The target is a FadR/GntR family transcriptional regulator from Pseudomonadota. Its site is a largely helical surface, with a hydrophobic centre and a rim of charged side chains.

Target sequence: MRGDALVRSTNALEVIELRMILEPALVRLAAVRATPLDILRIQKAATTPPGVSRGAGDLAFHKQLAEATRNTLVADFYALLRRVGSDSRLHVNSSTPVCINRIEQRDREHKAIADAIADRDPDRAEAAMRAHLVSVQNQIVARLTPGAAVLPASMTQAG

Starting minibinder, 92 residues: MKKKLKLDDDDDLDDFSKEEAIEEAKKLAKEFQKMVKGTDDAEFVNRIVKRIEDFFDEYGKDEKYKNYVKRVALFFFRMFRPLIRKRKAKAQ

Structure prediction before any mutation:
Amino acid sequence: MRGDALVRSTNALEVIELRMILEPALVRLAAVRATPLDILRIQKAATTPPGVSRGAGDLAFHKQLAEATRNTLVADFYALLRRVGSDSRLHVNSSTPVCINRIEQRDREHKAIADAIADRDPDRAEAAMRAHLVSVQNQIVARLTPGAAVLPASMTQAG
Amino acid sequence: MKKKLKLDDDDDLDDFSKEEAIEEAKKLAKEFQKMVKGTDDAEFVNRIVKRIEDFFDEYGKDEKYKNYVKRVALFFFRMFRPLIRKRKAKAQ
Repeated sequence: MRGDALVRSTNALEVIELRMILEPALVRLAAVRATPLDILRIQKAATTPPGVSRGAGDLAFHKQLAEATRNTLVADFYALLRRVGSDSRLHVNSSTPVCINRIEQRDREHKAIADAIADRDPDRAEAAMRAHLVSVQNQIVARLTPGAAVLPASMTQAG
Repeated sequence: MKKKLKLDDDDDLDDFSKEEAIEEAKKLAKEFQKMVKGTDDAEFVNRIVKRIEDFFDEYGKDEKYKNYVKRVALFFFRMFRPLIRKRKAKAQ
């Protein structure tokens, strides 16, 4: 269990772990504080437009969530997290084969979060976000080491 | 120190043991938790701090993935330090 793929994707693993700590709490706050207009923006962002990269669509959705919290601390956290993910010294392989099933699955996962926020249900929103992030973590691990789990057990936890 | 909030890794991971990095990250997280106690941010920060502690309680002993755990600890240190300083400056 070794190789350059693990080293190249270490920052991706750091980023997803940070998201698993921050974003379930963030989405609870969005469920409470989002205005009706915020909810419409979140729901619109939950579907990736044609021709938009998978990464750009994901970023747009999570940006709308952060803004809907109406919270400057959340905005500060998200800005810091985004800088880590965009640092050119991070050896994250952004080249991933385009798979329409993965885009559709992620859009369904985002929609579950958006629906929970629209229903003002912070517990359901948190659970939906956690499930989405576990799915993202599993995809990262599968890309690094097909058929083996090399990460701490956090990648297998739903909650 | 730094003039603005930066997340760039200026330090070598070998400058810190895993245990030192964990302890400093937890210390700053708890300090920030105290700073926001009684504010609208308290519940949000409480949930984050609890999950940080749970992560390190579960994985802090993992020697196979030592550098991964160190990087996560260092990220939280770098995240909380500027937030603490920003709030101390506003308290003027």

The binder lays its second and third helices across a patch that includes target Leu18, Ile21, Leu22, Leu73 and Phe77. Target Glu14 and Glu17 line one edge, and Arg28 and Glu126 another. All structures and binding effects described here are inferred by computation rather than observed. Each variant is built from the current lead, the best design so far, and compared with it.

The first variant combines F32W, R71Q and F80I. Frankly, it looks like a large step backward in predicted binding. In the lead, binder Phe32 and Phe80 rest against target Leu73 and Phe77 respectively, while binder Arg71 forms a salt bridge with target Glu14. The swaps reshape both hydrophobic contacts and remove a positive charge beside the acidic edge. No reliable bound arrangement emerges, and any of the three could be responsible.

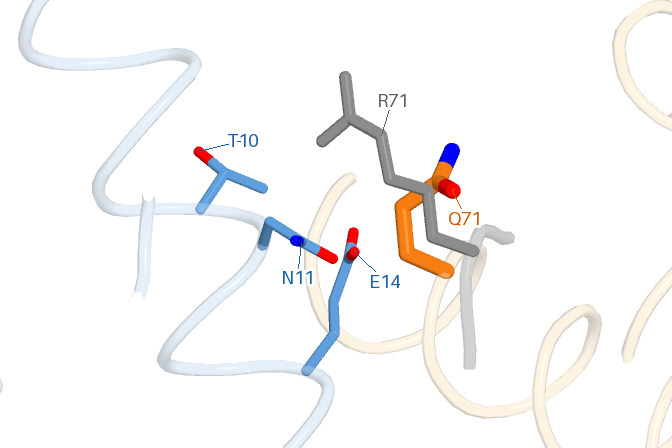
R71Q near target Thr10, Asn11 and Glu14, with the old side chain in gray, the new one in orange and target residues in blue. In every panel, a dashed line is a polar contact in that particular model; some don't hold up in repeat predictions, and the text doesn't count them.

Once F44W, E58R and F76K are introduced, binding is expected to fall far below that of the current lead. Binder Phe44, on helix 2, sits among target Ala25, Leu26, Val74 and Phe77, and binder Phe76, on helix 3, covers target Leu18 and Ile21. Binder Glu58 has no lasting contact. The variant cannot be placed with confidence, plausibly because tryptophan crowds one hydrophobic site while lysine brings a charge into the other.

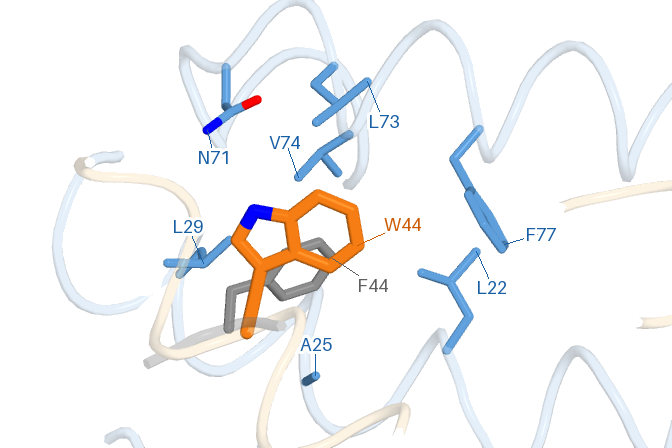
F44W among target Leu22, Ala25, Leu29, Leu73, Val74 and Phe77.

If D40A, E58L and R71E are engineered into the binder, the target is predicted to find it a much looser partner. In the lead, binder Asp40 only grazes target Arg33, whereas binder Arg71 pairs with target Glu14. Reversing the charge at 71 would set two carboxylates side by side. That repulsion is a reasonable, though unisolated, explanation for the lack of a well-defined complex.

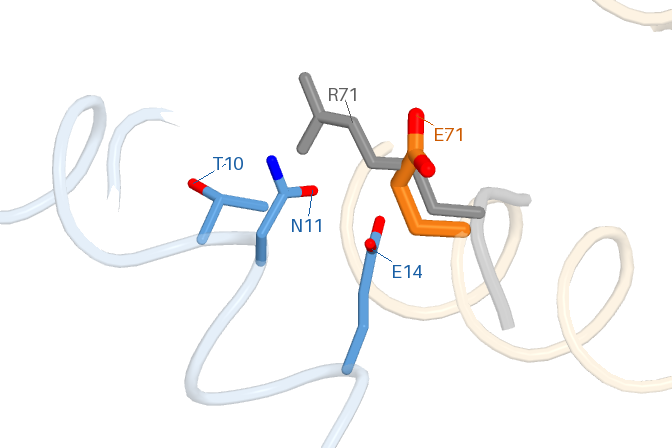
R71E, laid onto the earlier design's pose, near target Thr10, Asn11 and Glu14.

The computed effect of F55Y, Y68K and F76L on binding is positive. Binder Tyr68 lies against target Leu13 and Glu14 and hydrogen-bonds to Glu17; lysine keeps these neighbours and forms a salt bridge with Glu17, a natural match for an acidic edge. Binder Tyr55 meets target Glu17 and Ile21 just as phenylalanine does, and the smaller Leu76 retains target Leu18 while releasing Ile21. The new charge pair may drive the gain, but the swaps are not tested separately. All three are carried forward in the new lead.

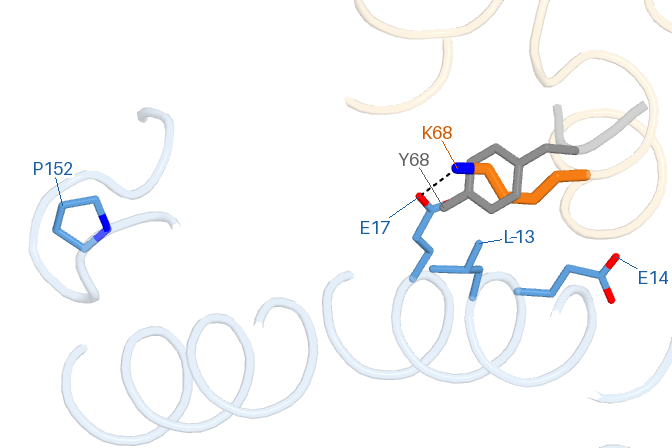
Y68K beside target Leu13, Glu14 and Glu17.

With F44Y and E58G, the modelled interaction loses a great deal of strength against the current lead. Binder Phe44 is now surrounded by target Ala25, Leu26, Leu29, Leu73 and Val74, whose side chains offer a tyrosine hydroxyl no hydrogen-bond partner. Glycine at binder position 58 removes no steady contact but could loosen helix 2. Either might explain why the variant finds no dependable placement.

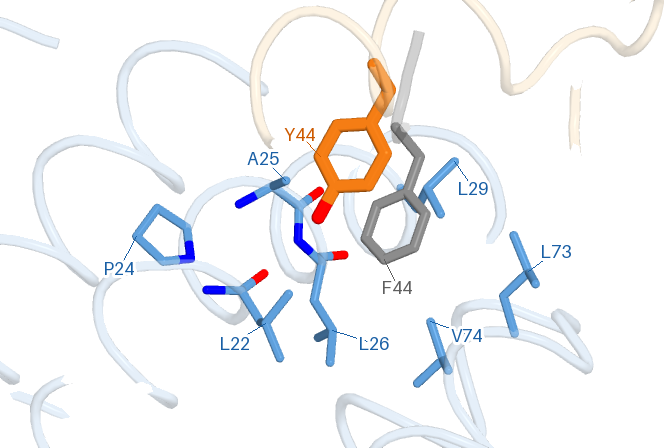
F44Y, laid onto the earlier design's pose, among target Ala25, Leu26, Leu29, Leu73 and Val74.

The R51I, E58Q and Y59Q variant looks, in prediction, like a major setback. Of these binder positions, only Arg51 steadily touches the target, leaning on Ile21 close to the like charge of target Arg130. Isoleucine would remove that repulsion, yet the bound arrangement becomes uncertain. Arginine's long reach may matter, or binder Tyr59 may support the fold; the contacts do not settle it.

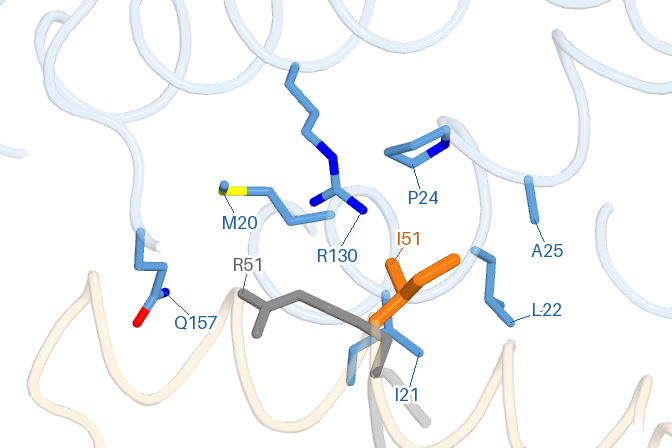
R51I, laid onto the earlier design's pose, near target Met20, Ile21 and Arg130.

Once I52W and F75Y are made, binding is expected to decrease sharply. Binder Trp52 keeps isoleucine's contact with target Ile21. Binder Tyr75 keeps phenylalanine's contacts with target Leu18 and Val84 and adds hydrogen bonds to Asn11 and Glu14. Elsewhere, binder Met79 gains target Leu81, but binder Phe44 loses target Leu26 and binder Arg47 loses its salt bridge to target Glu126. The added bulk may disturb the wider fit by more than the new hydrogen bonds repay.

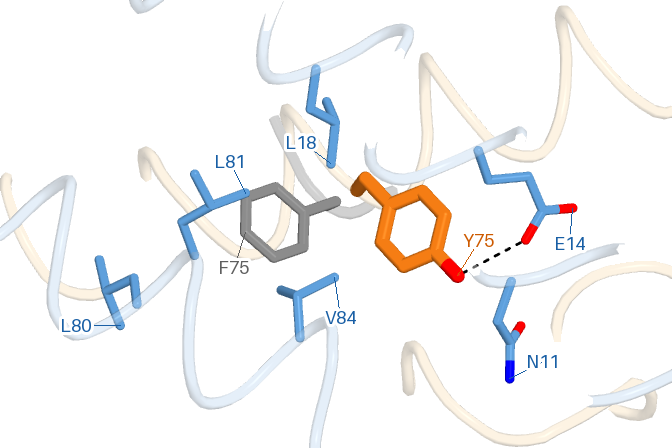
F75Y with target Asn11, Glu14, Leu18 and Val84.

If R47Y, K68T and R71K are built in, the target is predicted to find the binder an essentially unchanged partner. Binder Tyr47 trades the salt bridge with target Glu126 for a hydrogen bond, and lies against Ala25 and Arg28 without arginine's charge repulsion. Binder Thr68 gives up the bridge to target Glu17, while binder Lys71 preserves the one to Glu14. The binder shifts, bringing its Ile48 onto target Ala25 and its Arg51 off target Ile21. Gains and losses may cancel, and the current lead stays.

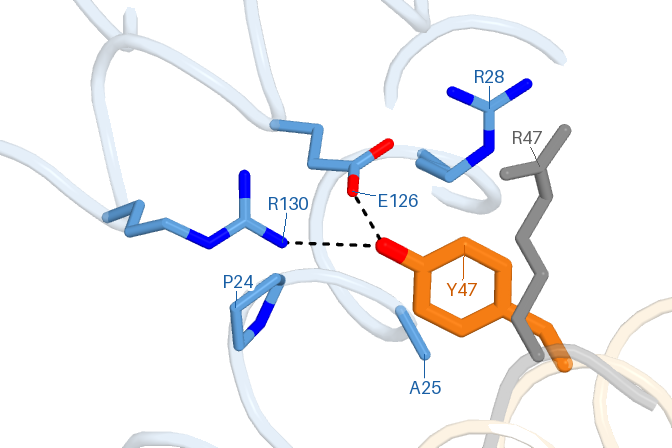
R47Y beside target Ala25, Arg28 and Glu126.

The predicted effect of R47K, R51Q and K68T on binding is negative. Binder Lys47 behaves much like arginine, pairing with target Glu126 while remaining near Arg28. Binder Gln51 holds target Ile21 and replaces the repulsion from Arg130 with a hydrogen bond. The short Thr68, however, reaches only target Leu13. Losing the salt bridge to target Glu17 may go uncompensated in this combination.

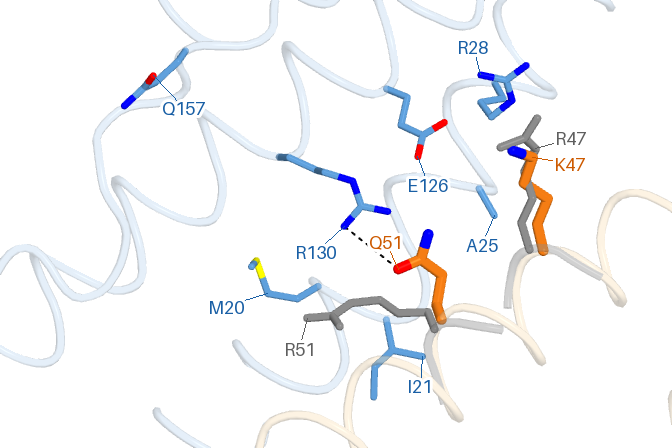
R51Q and R47K near target Ile21, Ala25, Arg28, Glu126 and Arg130.

The interaction made by the D9E and F44Q variant is computed to be far weaker than that of the current lead. Binder Asp9 lies in a loop with no stable contact, and glutamate preserves its charge. Glutamine at 44 puts a polar amide where an aromatic ring fills the pocket around target Leu26 and Val74. This is the likelier reason that no convincing complex forms.

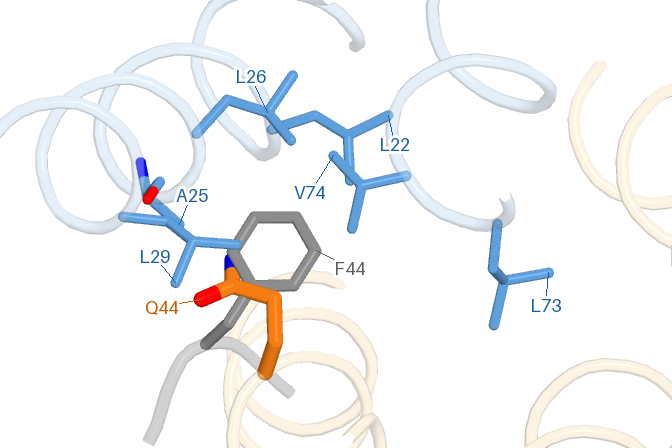
F44Q among target Ala25, Leu26, Leu29, Leu73 and Val74.

Taken together, D41P, F44L and Y59S look like a long step backward for predicted binding. Binder Asp41, at the start of helix 2, hydrogen-bonds to target Asn71 and touches Leu73; a proline side chain cannot make that bond. Leucine at 44 stays hydrophobic but is smaller than phenylalanine, and serine removes a large side chain at 59, which has no steady target contact. With the variant's placement unresolved, these costs cannot be separated.

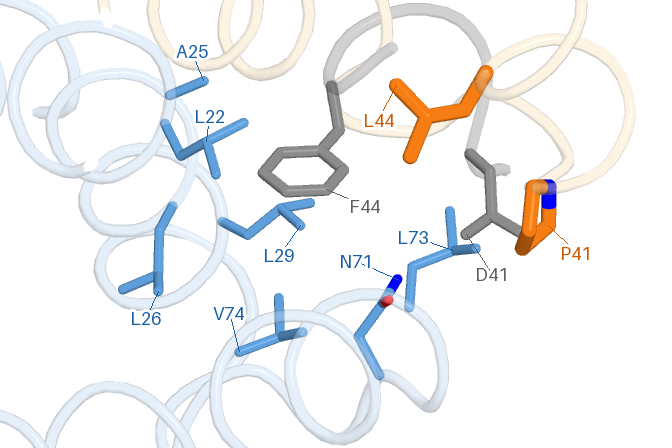
F44L and D41P, laid onto the earlier design's pose, near target Leu26, Asn71, Leu73 and Val74.

Once D9E, D41N and K86M are in place, binding is expected to decrease relative to the current lead. Binder Glu9 gains a salt bridge to target Arg2, and binder Asn41 keeps aspartate's contacts with target Asn71 and Leu73. Methionine at 86 loses only a glancing contact with target Asp76. These contacts do not explain the decline. D9E is compatible with a defined complex here, however, which adds to the suspicion on F44Q.

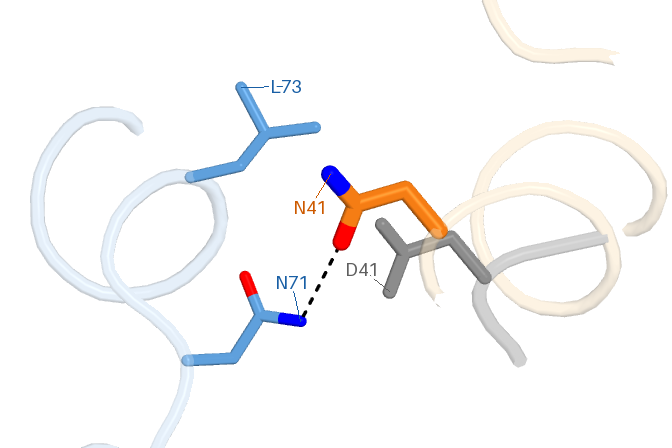
D41N beside target Asn71 and Leu73.

If the binder receives R51K, Y55F and E58R, the target is expected to hold it far more loosely. In the lead, binder Arg51 and Tyr55 both lie against target Ile21, and Tyr55 also meets Glu17. Their swaps are conservative, and phenylalanine serves at 55 in the starting design. The charge reversal at binder position 58 may unsettle helix 2, but the old contacts give no clear reason why the binding geometry becomes unreliable.

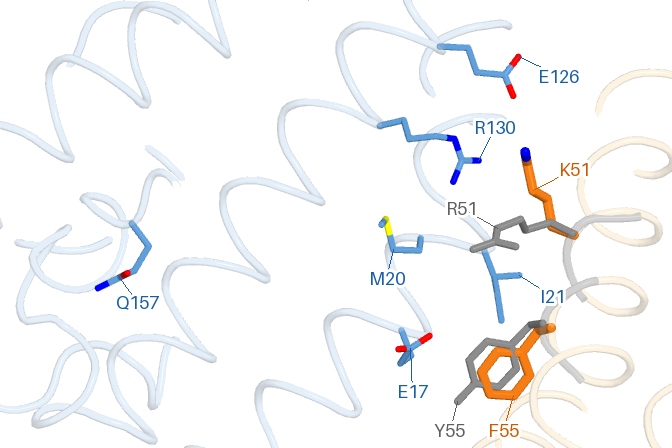
R51K and Y55F near target Glu17, Met20, Ile21 and Arg130.

The modelled effect of F44A and I52K on binding is strongly negative. Alanine would leave the pocket occupied by binder Phe44 mostly empty, and lysine would put a charge where binder Ile52 meets target Ile21. Both swaps plausibly erode the hydrophobic centre, and the variant has no clear seat on the target.

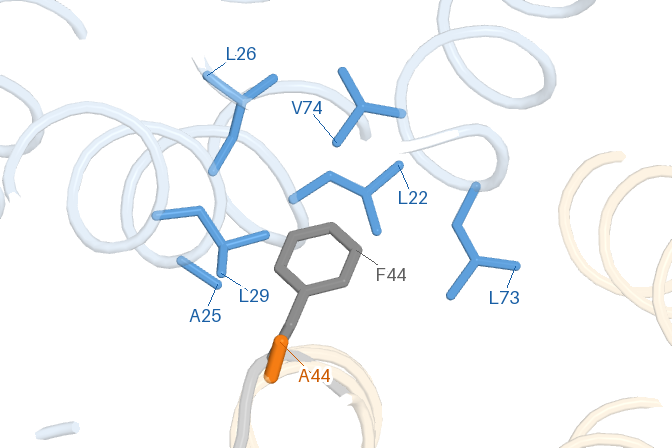
F44A, laid onto the earlier design's pose, among target Ala25, Leu26, Leu29, Leu73 and Val74.

With F44I, K68N and F75V, the predicted interaction loses much of the current lead's strength. Asparagine cannot reproduce the salt bridge from binder Lys68 to target Glu17. Isoleucine and valine are short, beta-branched substitutes for phenylalanine, and may neither fill the pocket at binder position 44 nor span target Leu18 and Val84 from position 75. No trustworthy complex is available to distinguish these possibilities.

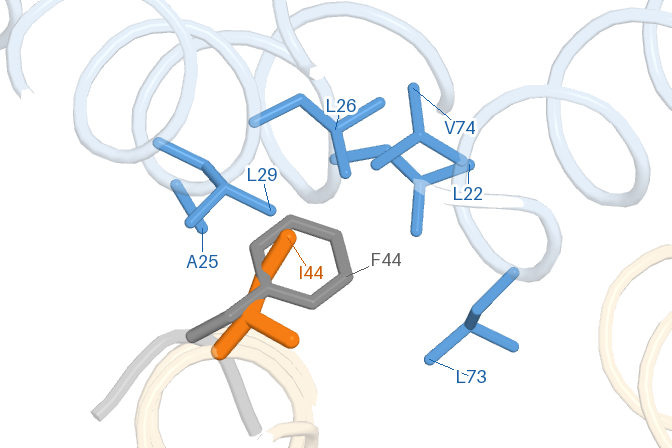
F44I among target Leu22, Ala25, Leu26, Leu29, Leu73 and Val74.

The R47Y, D54Y and E58Q variant looks like a step backward in computed binding. Binder Tyr47 again contacts target Ala25 and Arg28 and exchanges the Glu126 salt bridge for a hydrogen bond. Binder positions 54 and 58 make no lasting contact before or after. Meanwhile, binder Phe44 loses target Leu26 and binder Leu83 loses target Asp76, suggesting a poorer fit beyond the swapped sites.

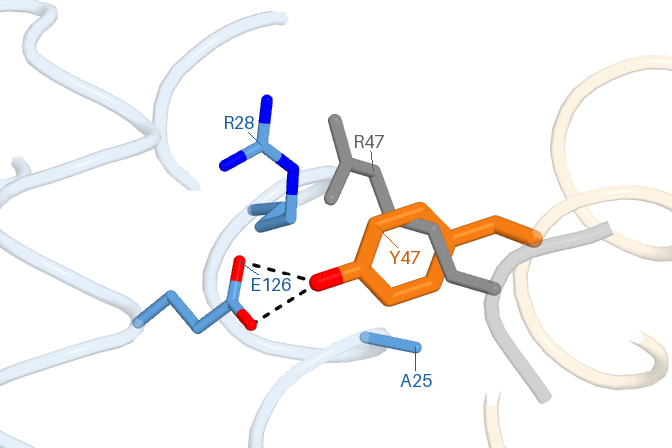
R47Y with target Ala25, Arg28 and Glu126.

Once D40E and F75L are introduced, binding is expected to increase relative to the current lead. Where binder Asp40 only brushes target Arg33, glutamate, one methylene longer, forms a salt bridge. Binder Leu75 keeps target Leu18 and Val84 and adds Leu6 and Thr10. The binder also shifts, so that its Leu13 meets target Leu6, its Arg71 hydrogen-bonds to target Ser9 and its Met79 reaches target Leu81. Both charge pairing and repacking may contribute, and both swaps pass into the new lead.

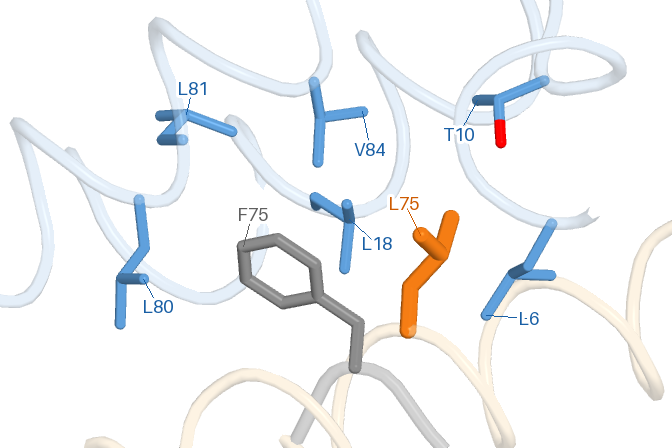
F75L near target Leu6, Thr10, Leu18 and Val84.

If E19D, R71K and R78K are engineered into this lead, the target is predicted to find it a tighter partner. Binder Lys71 still lies against target Glu14 but lacks arginine's salt bridge to it and hydrogen bonds to Ser9. Binder position 19 has no steady contact either way, and position 78 loses a faint one with target Asp4. Elsewhere, binder Arg51 gains a hydrogen bond to the backbone of target Met20 and binder Lys68 settles against target Glu14, while the recent contacts with target Leu6 and Thr10 disappear. This mixed exchange does not clearly explain the gain. All three swaps are kept.

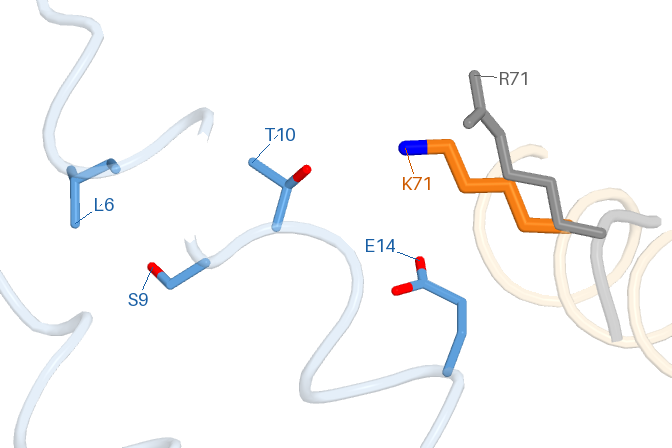
R71K near target Leu6, Ser9, Thr10 and Glu14.

That variant is the best overall. It carries E19D, D40E, F55Y, Y68K, R71K, F75L, F76L and R78K, has a confidently modelled interface, and is predicted to bind far better than the starting design.

Final sequence: MKKKLKLDDDDDLDDFSKDEAIEEAKKLAKEFQKMVKGTEDAEFVNRIVKRIEDYFDEYGKDEKYKNKVKKVALLLFKMFRPLIRKRKAKAQ

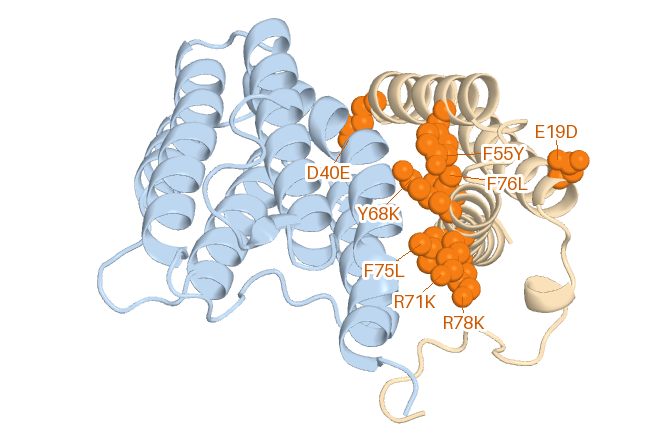
The final complex, with the target in pale blue, the binder in pale orange and side chains that differ from the start as orange spheres.

For this target, the predictions favor a closely fitted hydrophobic centre. Binder Phe44 appears to anchor it, among target Leu22, Ala25, Leu26, Leu29, Leu73, Val74 and Phe77. Every variant replacing it, whether with a larger, smaller or more polar residue, fares far worse, although each carries other swaps too. Binder Phe32, Ile48, Met79, Phe80 and Leu83 gather around target Phe77, while binder Ile52, Leu75 and Leu76 cover target Leu18, Ile21 and Val84 between them. Leucine suits positions 75 and 76. Tyrosine or valine at 75, lysine at 76, and lysine or tryptophan at 52 appear only in variants predicted to bind much more weakly.

At the rim, the predictions favor complementary side chains with enough reach: binder Glu40 for target Arg33, binder Asp41 for target Asn71, binder Lys68 for target Glu17 and binder Lys86 for target Asp76. They also favor lysine or arginine at binder position 71, near target Glu14, over glutamine or glutamate. No variant replacing binder Arg47 or Arg51 improves on its lead, despite the like charges nearby. Extra hydrogen bonds at the edge are no guarantee of better predicted binding, particularly when they come with a disturbed fit at the centre.